# Side-chain changes in a minibinder against NuoE

The target was bacterial NADH-quinone oxidoreductase subunit NuoE.

Target sequence: MEEVNVQRLLERYPPAREHLLEMLHDLQDQNPQHYLSDDAMAAVASYLGLTLSDVKGTASFYSMFSFAPRGRHIIRICASPPCQLLGATTIQAKLREKLHVAVGETTADGAFTLETTSCLGVCGVAPAMMIDDEVYGNLTPERIEVIIDKMRREDEAS

Starting binder sequence: SHVSLEDFKDKEAKYIYLLFMDTILHFLEYGDRSAFLFHTNLFLENIKHKKSKDFKMLYSYIEREAKEVLAAN

Computed backbone of the complex, before any changes:
């Protein structure tokens, strides 16, 4: 059944290399654990007439793609030196304490994965984080507590 | 001119913008011109036929910024 859903997604696009990143992004978004499986990448390779190594090598260049299962919500903090000067280090430390995970790890309840990324382009509202597709700026340790607790309650209520 | 993530409304345009930022930062750290050109061309090919305001702005930004980054380094 996963293979049928993957094939249907790929067939939305002509089998052309220019659609590679679009297909990979859609496949990662469709995946309930928010990652690119080897089976999904092999399907892309077959569809485009590329090798698995070509597809995985291209995808692995980017920090936005993941190759291991992740939590329901993905927290990204900018790791670049300018972001560190604007307080990202303090926010990262608070998130590790609140969530009880290191960077790259998923919480025991499967709710959150903590990641770093190259640049978010949101220095005007630093310190900031992105959760899934939403930017949360002007963060304090107290605001982080509120945001995380609210998201956990909303997940439990669904 | 200055373009930031929040200038885009389209989710896919935001995503490609972030991939391009990854590509610039990798180039600034490692100096790998062929990787920079390869990945920049992937972005341009991916979005060249997309007609929305966000994608037209993104295409112009990537094309200009890539030339400036290569010329400065």
């Amino acid at each position: 059944m996963e293979e049928v859903n993957v094939q249907r997604l790929l067939e939305r696009y002509p089998p052309a290399r220019e659609h590679l990143l679009e297909m990979l992004h859609d496949l990662q978004d469709q995946n309930p654990q928010h990652y690119l499986s080897d089976d999904a990448m092999a399907a892309v390779a077959s569809y485009l007439g590329l090798t698995l190594s070509d597809v995985k090598g291209t995808a692995s260049f980017y920090s936005m793609f993941s190759f291991a299962p992740r939590g329901r919500h993905i927290i990204r903090i900018c790791a670049s030196p300018p972001c560190q000067l604007l307080g990202a280090t303090t926010i990262q430390a608070k998130l590790r304490e609140k969530l009880h995970v290191a960077v790259g790890e998923t919480t025991a309840d499967g709710a959150f994965t903590l990641e770093t990324t190259s640049c978010l382009g949101v220095c005007g509202v630093a310190p900031a984080m992105m959760i899934d597709d939403e930017v949360y700026g002007n963060l304090t340790p107290e605001r982080i507590e509120v945001i995380i607790d609210k998201m956990r309650r909303e997940d439990e209520a669904s | 001119s200055h373009v930031s993530l929040e200038d885009f409304k389209d989710k896919e345009a935001k995503y490609i913008y972030l991939l391009f930022m990854d590509t610039i930062l990798h180039f600034l750290e490692y100096g790998d011109r062929s990787a920079f050109l390869f990945h920049t061309n992937l972005f341009l090919e991916n979005i060249k036929h997309k007609k929305s305001k966000d994608f037209k702005m993104l295409y112009s930004y990537i094309e200009r910024e890539a030339k400036e980054v290569l010329a400065a380094n």

Every structure and binding outcome here was predicted from a modelled interface, not measured.

## Trial 1: p.Asn46Phe

When p.Asn46Phe was introduced, the predicted complex was weaker than that of the starting design, which remained the baseline. In binder helix 2, Asn46 had hydrogen-bonded to target Glu22 and the backbone of target Glu18. A phenylalanine side chain cannot form such bonds, but it could not be placed reliably, so that explanation was tentative.

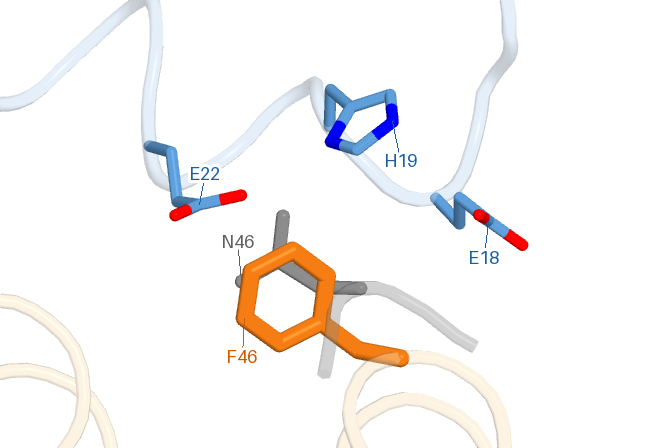
The p.Asn46Phe site, with the old side chain in gray, the new one in orange, and target Glu18, His19 and Glu22 in blue. Throughout, dashed lines are the polar contacts of just the one model drawn; the text counts only contacts that most of the models share.

## Trial 2: p.Ala35Asp

The modelled interaction between the target and the p.Ala35Asp variant was essentially unaffected, and the baseline stood. At this helix 2 position, alanine and aspartate both only grazed target Phe61, probably too lightly for the added charge to matter.

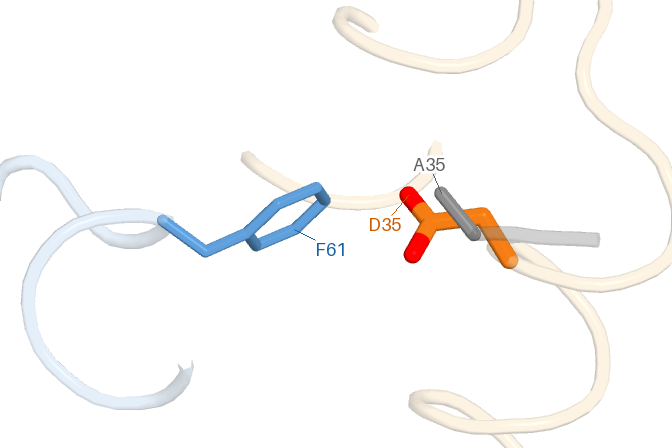
The p.Ala35Asp change beside target Phe61.

## Trial 3: p.Ile16Phe

Predicted binding to the target, given p.Ile16Phe, rose, and the variant became the baseline. In binder helix 1, Ile16 had made no lasting target contact, whereas phenylalanine lay against target Leu21, Glu22 and His25. The larger ring apparently reached surface that isoleucine could not. Nearby, binder Tyr15 gained hydrogen bonds to target Gln28 and the Met64 backbone, and binder Leu19 met target Phe65, although binder Asn46 lost its bond to target Glu22.

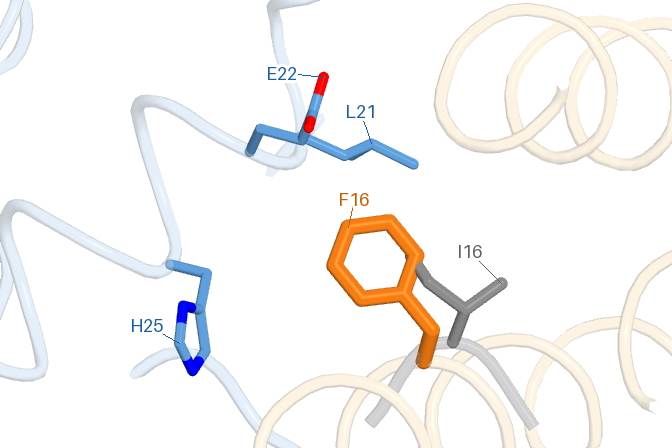
The p.Ile16Phe change with target Leu21, Glu22 and His25.

## Trial 4: p.Glu12Lys

With p.Glu12Lys, the computed complex was tighter, and the change was carried forward. In helix 1, binder Glu12 had rested on target His25 while holding its negative charge near target Glu22 and Asp26. Lysine formed salt bridges with both acids, packed against Glu22 and His25, and hydrogen-bonded to target Tyr13. Relief of repulsion and the added contacts could both have helped.

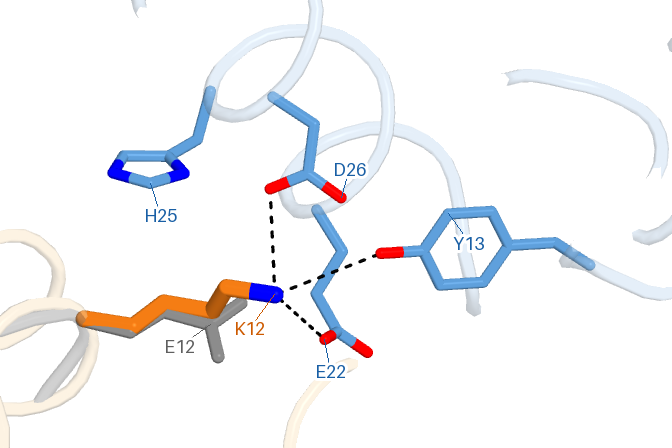
The p.Glu12Lys change among target Tyr13, Glu22, His25 and Asp26.

## Trial 5: p.Lys12Leu

The target's predicted interaction with the p.Lys12Leu variant was about the same, so the baseline kept lysine. Leucine gave up the salt bridges and the bond to target Tyr13, yet still lay against target Glu22 and His25. This suggested that good packing without a repelling charge could serve as well as charge pairing.

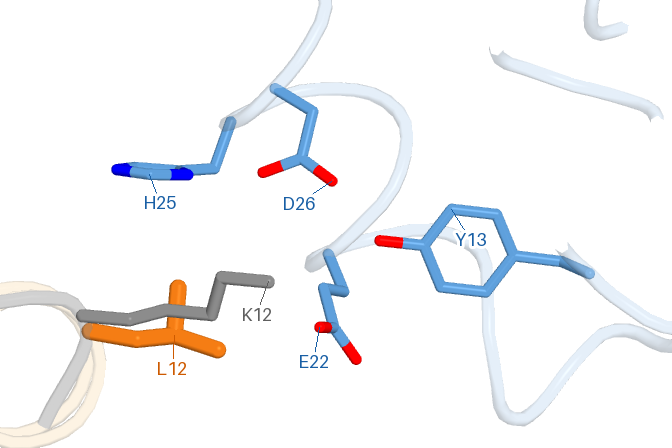
The p.Lys12Leu change with target Tyr13, Glu22, His25 and Asp26.

## Trial 6: p.His39Leu

Modelled binding, given p.His39Leu, dropped, and the change was set aside. In binder helix 2, both side chains packed against target Phe61 and Tyr62, but only histidine hydrogen-bonded to Tyr62. Hydrophobic contact alone seemed insufficient there. Packing was also lost between binder Asp22 and target Tyr62, and between binder Lys50 and target Glu22, which may have contributed.

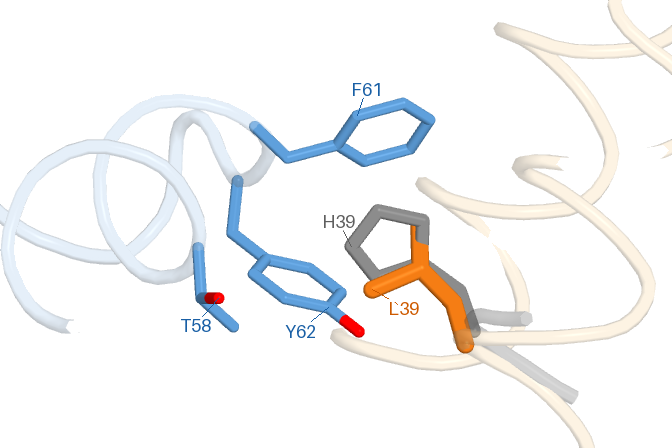
The p.His39Leu change near target Thr58, Phe61 and Tyr62.

## Trial 7: p.Lys12Arg

When p.Lys12Arg was introduced, the complex was predicted to be weaker, and lysine stayed. Arginine preserved the salt bridges to target Glu22 and Asp26, but lost the bond to target Tyr13 and hydrogen-bonded to target His25 instead of packing against it. Since leucine had managed without the Tyr13 bond, the lost packing was the likelier cause.

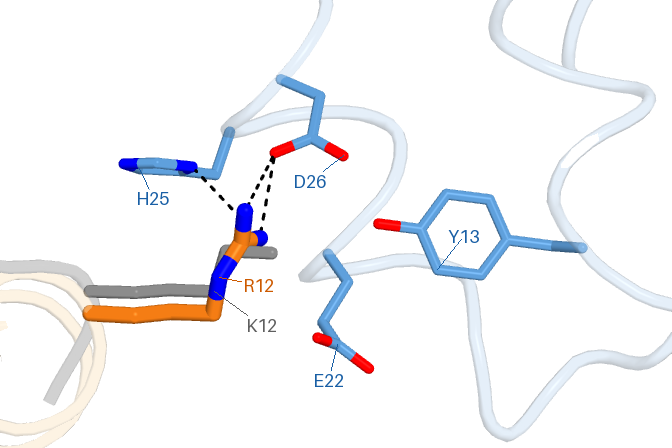
The p.Lys12Arg change with target Tyr13, Glu22, His25 and Asp26.

## Trial 8: p.Leu5Lys

The computed interaction between the target and the p.Leu5Lys variant suffered, leaving the baseline unchanged. From the binder's N-terminal loop, Leu5 had contacted target Val122 and Val135 and made a backbone-to-backbone hydrogen bond with target Gly121. Lysine retained only the Val135 contact, probably because its charged tip suited this nonpolar patch poorly.

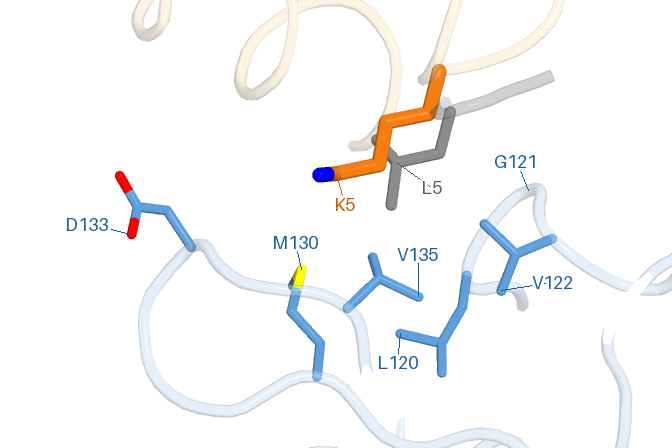
The p.Leu5Lys change amid target residues including Gly121, Val122 and Val135.

## Trial 9: p.Lys12Thr

With p.Lys12Thr, predicted binding fell, and the baseline again kept lysine. Threonine touched only target Glu22. Short and branched, it appeared unable to supply either lysine's polar contacts or the packing against target His25 that lysine and leucine shared.

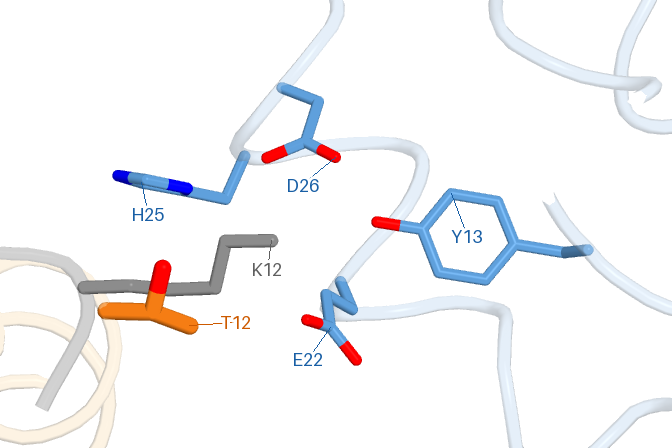
The p.Lys12Thr change with target Tyr13, Glu22, His25 and Asp26.

## Trial 10: p.Phe43Ile

When p.Phe43Ile was introduced, the modelled complex was far tighter, and this became the baseline. In helix 2, binder Phe43 had pressed against target Leu21 and Tyr62, which isoleucine merely brushed. Elsewhere, binder Glu6 gained contact with target Val122, and binder His39 with target Thr58. Removing the bulky ring may have let the binder settle better, but the contacts alone did not explain so large a gain.

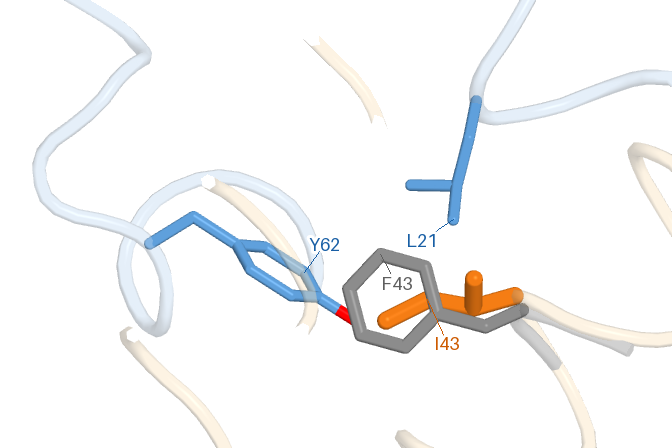
The p.Phe43Ile change beside target Leu21 and Tyr62.

## Trial 11: p.Leu19Glu

The predicted interaction with the p.Leu19Glu variant was largely unaffected, and leucine was retained. In helix 1, binder Leu19 had packed against target Tyr62 and Met64. Glutamate kept Tyr62 and exchanged Met64 for packing and a hydrogen bond with target His25. Among other shifts, binder Lys12 lost its His25 packing, binder Lys11 lost its salt bridge to target Asp133, and binder Lys14 bonded to that aspartate's backbone. Gains and losses plausibly cancelled.

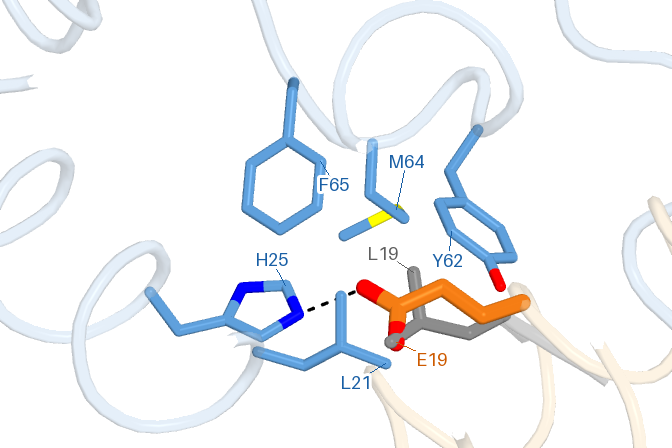
The p.Leu19Glu change with target residues including His25, Tyr62 and Met64.

## Trial 12: p.Glu6Tyr

Computed binding, given p.Glu6Tyr, stayed level, and the baseline held. In the binder's N-terminal loop, glutamate had touched target Val122, while tyrosine also covered target Val125 and Val135. Binder Leu5 lost its own Val122 contact, however, perhaps offsetting the ring's wider hydrophobic reach.

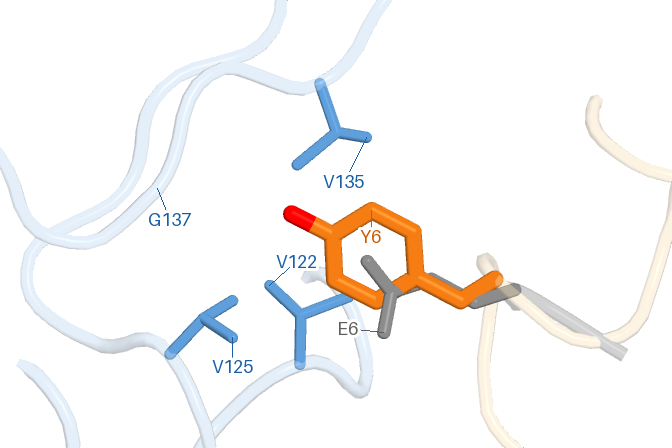
The p.Glu6Tyr change near target Val122, Val125 and Val135.

## Trial 13: p.Ser1Gln

With p.Ser1Gln, the complex was about as tight in the prediction, and the change was not kept. Neither residue at the binder's N-terminus engaged the target consistently. Binder Leu5 picked up a contact with target Met130, without evident benefit.

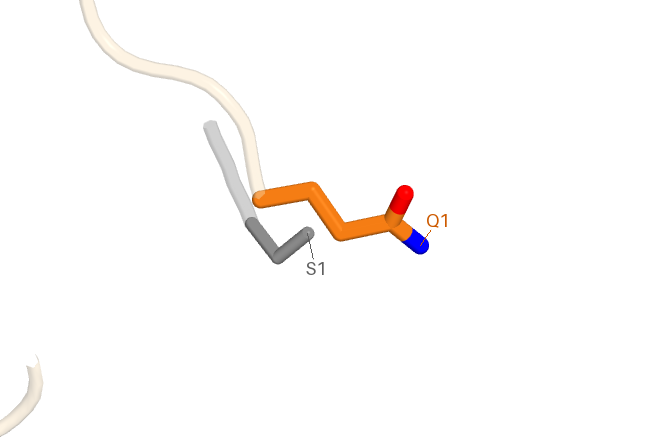
The p.Ser1Gln change, with no target residue near enough to draw.

## Trial 14: p.Glu6Ala

The modelled interaction between the target and the p.Glu6Ala variant hardly changed, so glutamate remained. Alanine let go of target Val122. Together with the tyrosine result, this implied that the side chain at binder position 6 contributed little.

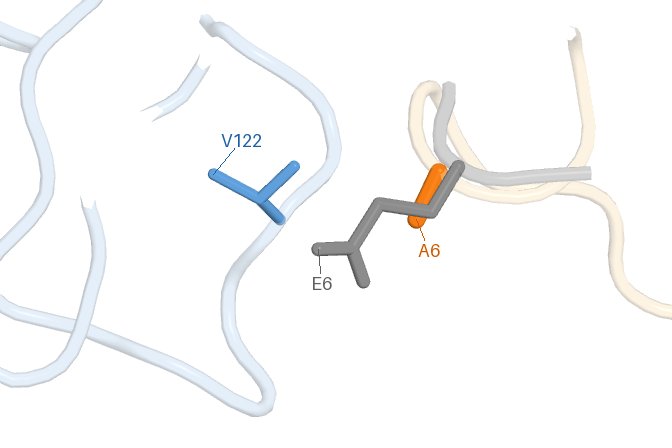
The p.Glu6Ala change beside target Val122.

## Trial 15: p.Leu19Tyr

Predicted binding, given p.Leu19Tyr, held steady, and the baseline kept leucine. The aromatic ring preserved contact with target Tyr62 and Met64 and added target Phe65. Meanwhile, binder Tyr15 lost its Phe65 contact and its bonds to target Gln28 and the Met64 backbone, bonding to target Asp133 instead. The neighbouring tyrosines may have competed for one surface.

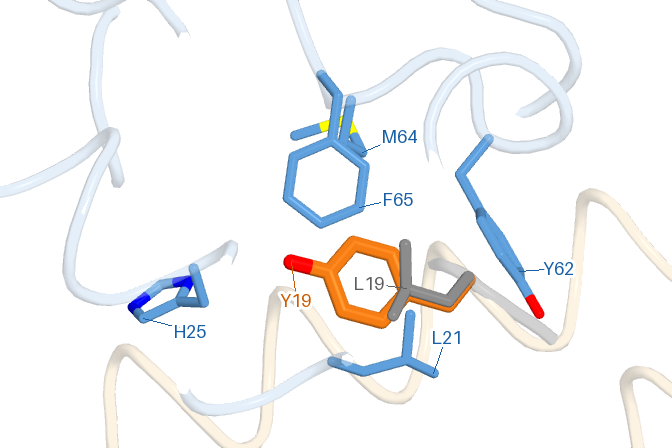
The p.Leu19Tyr change with target residues including Tyr62, Met64 and Phe65.

## Trial 16: p.Asn46Trp

When p.Asn46Trp was introduced, the computed complex was weaker, and asparagine stayed. In this baseline, binder Asn46 had nestled against target Glu18, His19 and Leu21, hydrogen-bonding to the backbone of target Leu20 and Leu21. Tryptophan contacted target Glu18 and Glu22 and bonded to the latter, but lost the backbone bonds. As with phenylalanine, a large ring seemed a poor substitute for a compact amide.

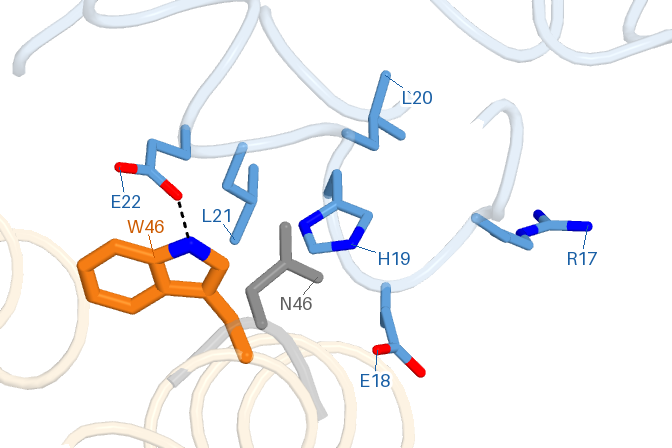
The p.Asn46Trp change along target Arg17 through Glu22.

## Trial 17: p.Leu25Ser

The predicted interaction between the target and the p.Leu25Ser variant benefited, and the change joined the baseline. In helix 1, binder Leu25 had lain against target Ser118 and Cys119, whereas serine only skimmed Ser118. Binder Leu5 gained contact with target Met130, but that had also happened without benefit in trial 13. A small polar residue may have eased crowding, though the contacts gave no clear explanation.

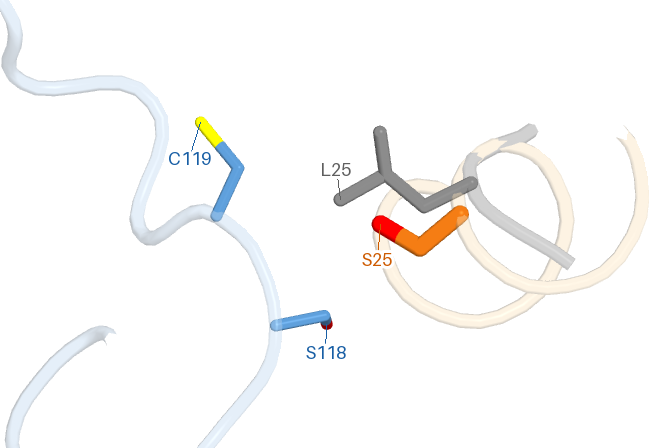
The p.Leu25Ser change beside target Ser118 and Cys119.

## The best design

The best design carried p.Glu12Lys + p.Ile16Phe + p.Leu25Ser + p.Phe43Ile. Its predicted binding was far better than that of the starting design, and its interface was modelled with confidence.

Final binder sequence: SHVSLEDFKDKKAKYFYLLFMDTISHFLEYGDRSAFLFHTNLILENIKHKKSKDFKMLYSYIEREAKEVLAAN

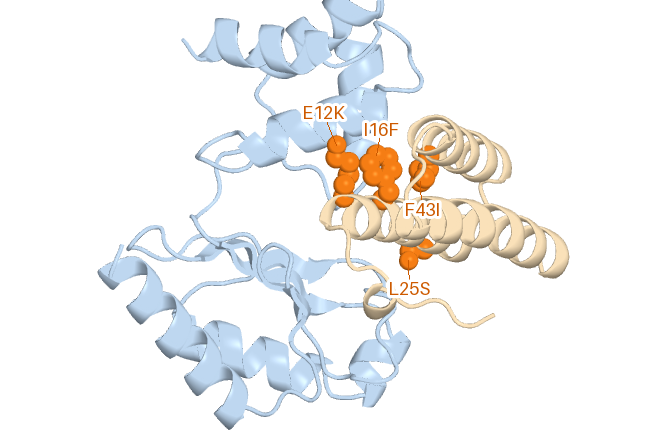
The whole final complex, with the target in pale blue, the binder in pale orange, and side chains that differ from the start as orange spheres.

## What the predictions favored

On binder helix 1, the predictions favored phenylalanine at position 16, against target Leu21 and Glu22. Position 12 did best with lysine or leucine, both of which packed against target Glu22 and His25. Binder Tyr15, Leu18 and Asp22 also carried the modelled interface around target Ser63 and Met64, but were never varied.

On helix 2, the favored residues were hydrogen bonders: binder His39 for target Tyr62, and binder Asn46 for the target backbone around Leu20 and Leu21. In the N-terminal loop, hydrophobic Leu5 suited the target's Val122 and Val135 patch. More contact was not always better, since the smaller binder residues Ser25 and, especially, Ile43 improved predicted binding. Binder positions 1, 6, 19 and 35 tolerated the changes tried.

For the binder, the predictions argued against glutamate, arginine or threonine at position 12, lysine at 5, leucine at 25 or 39, phenylalanine at 43, and large aromatic rings at 46.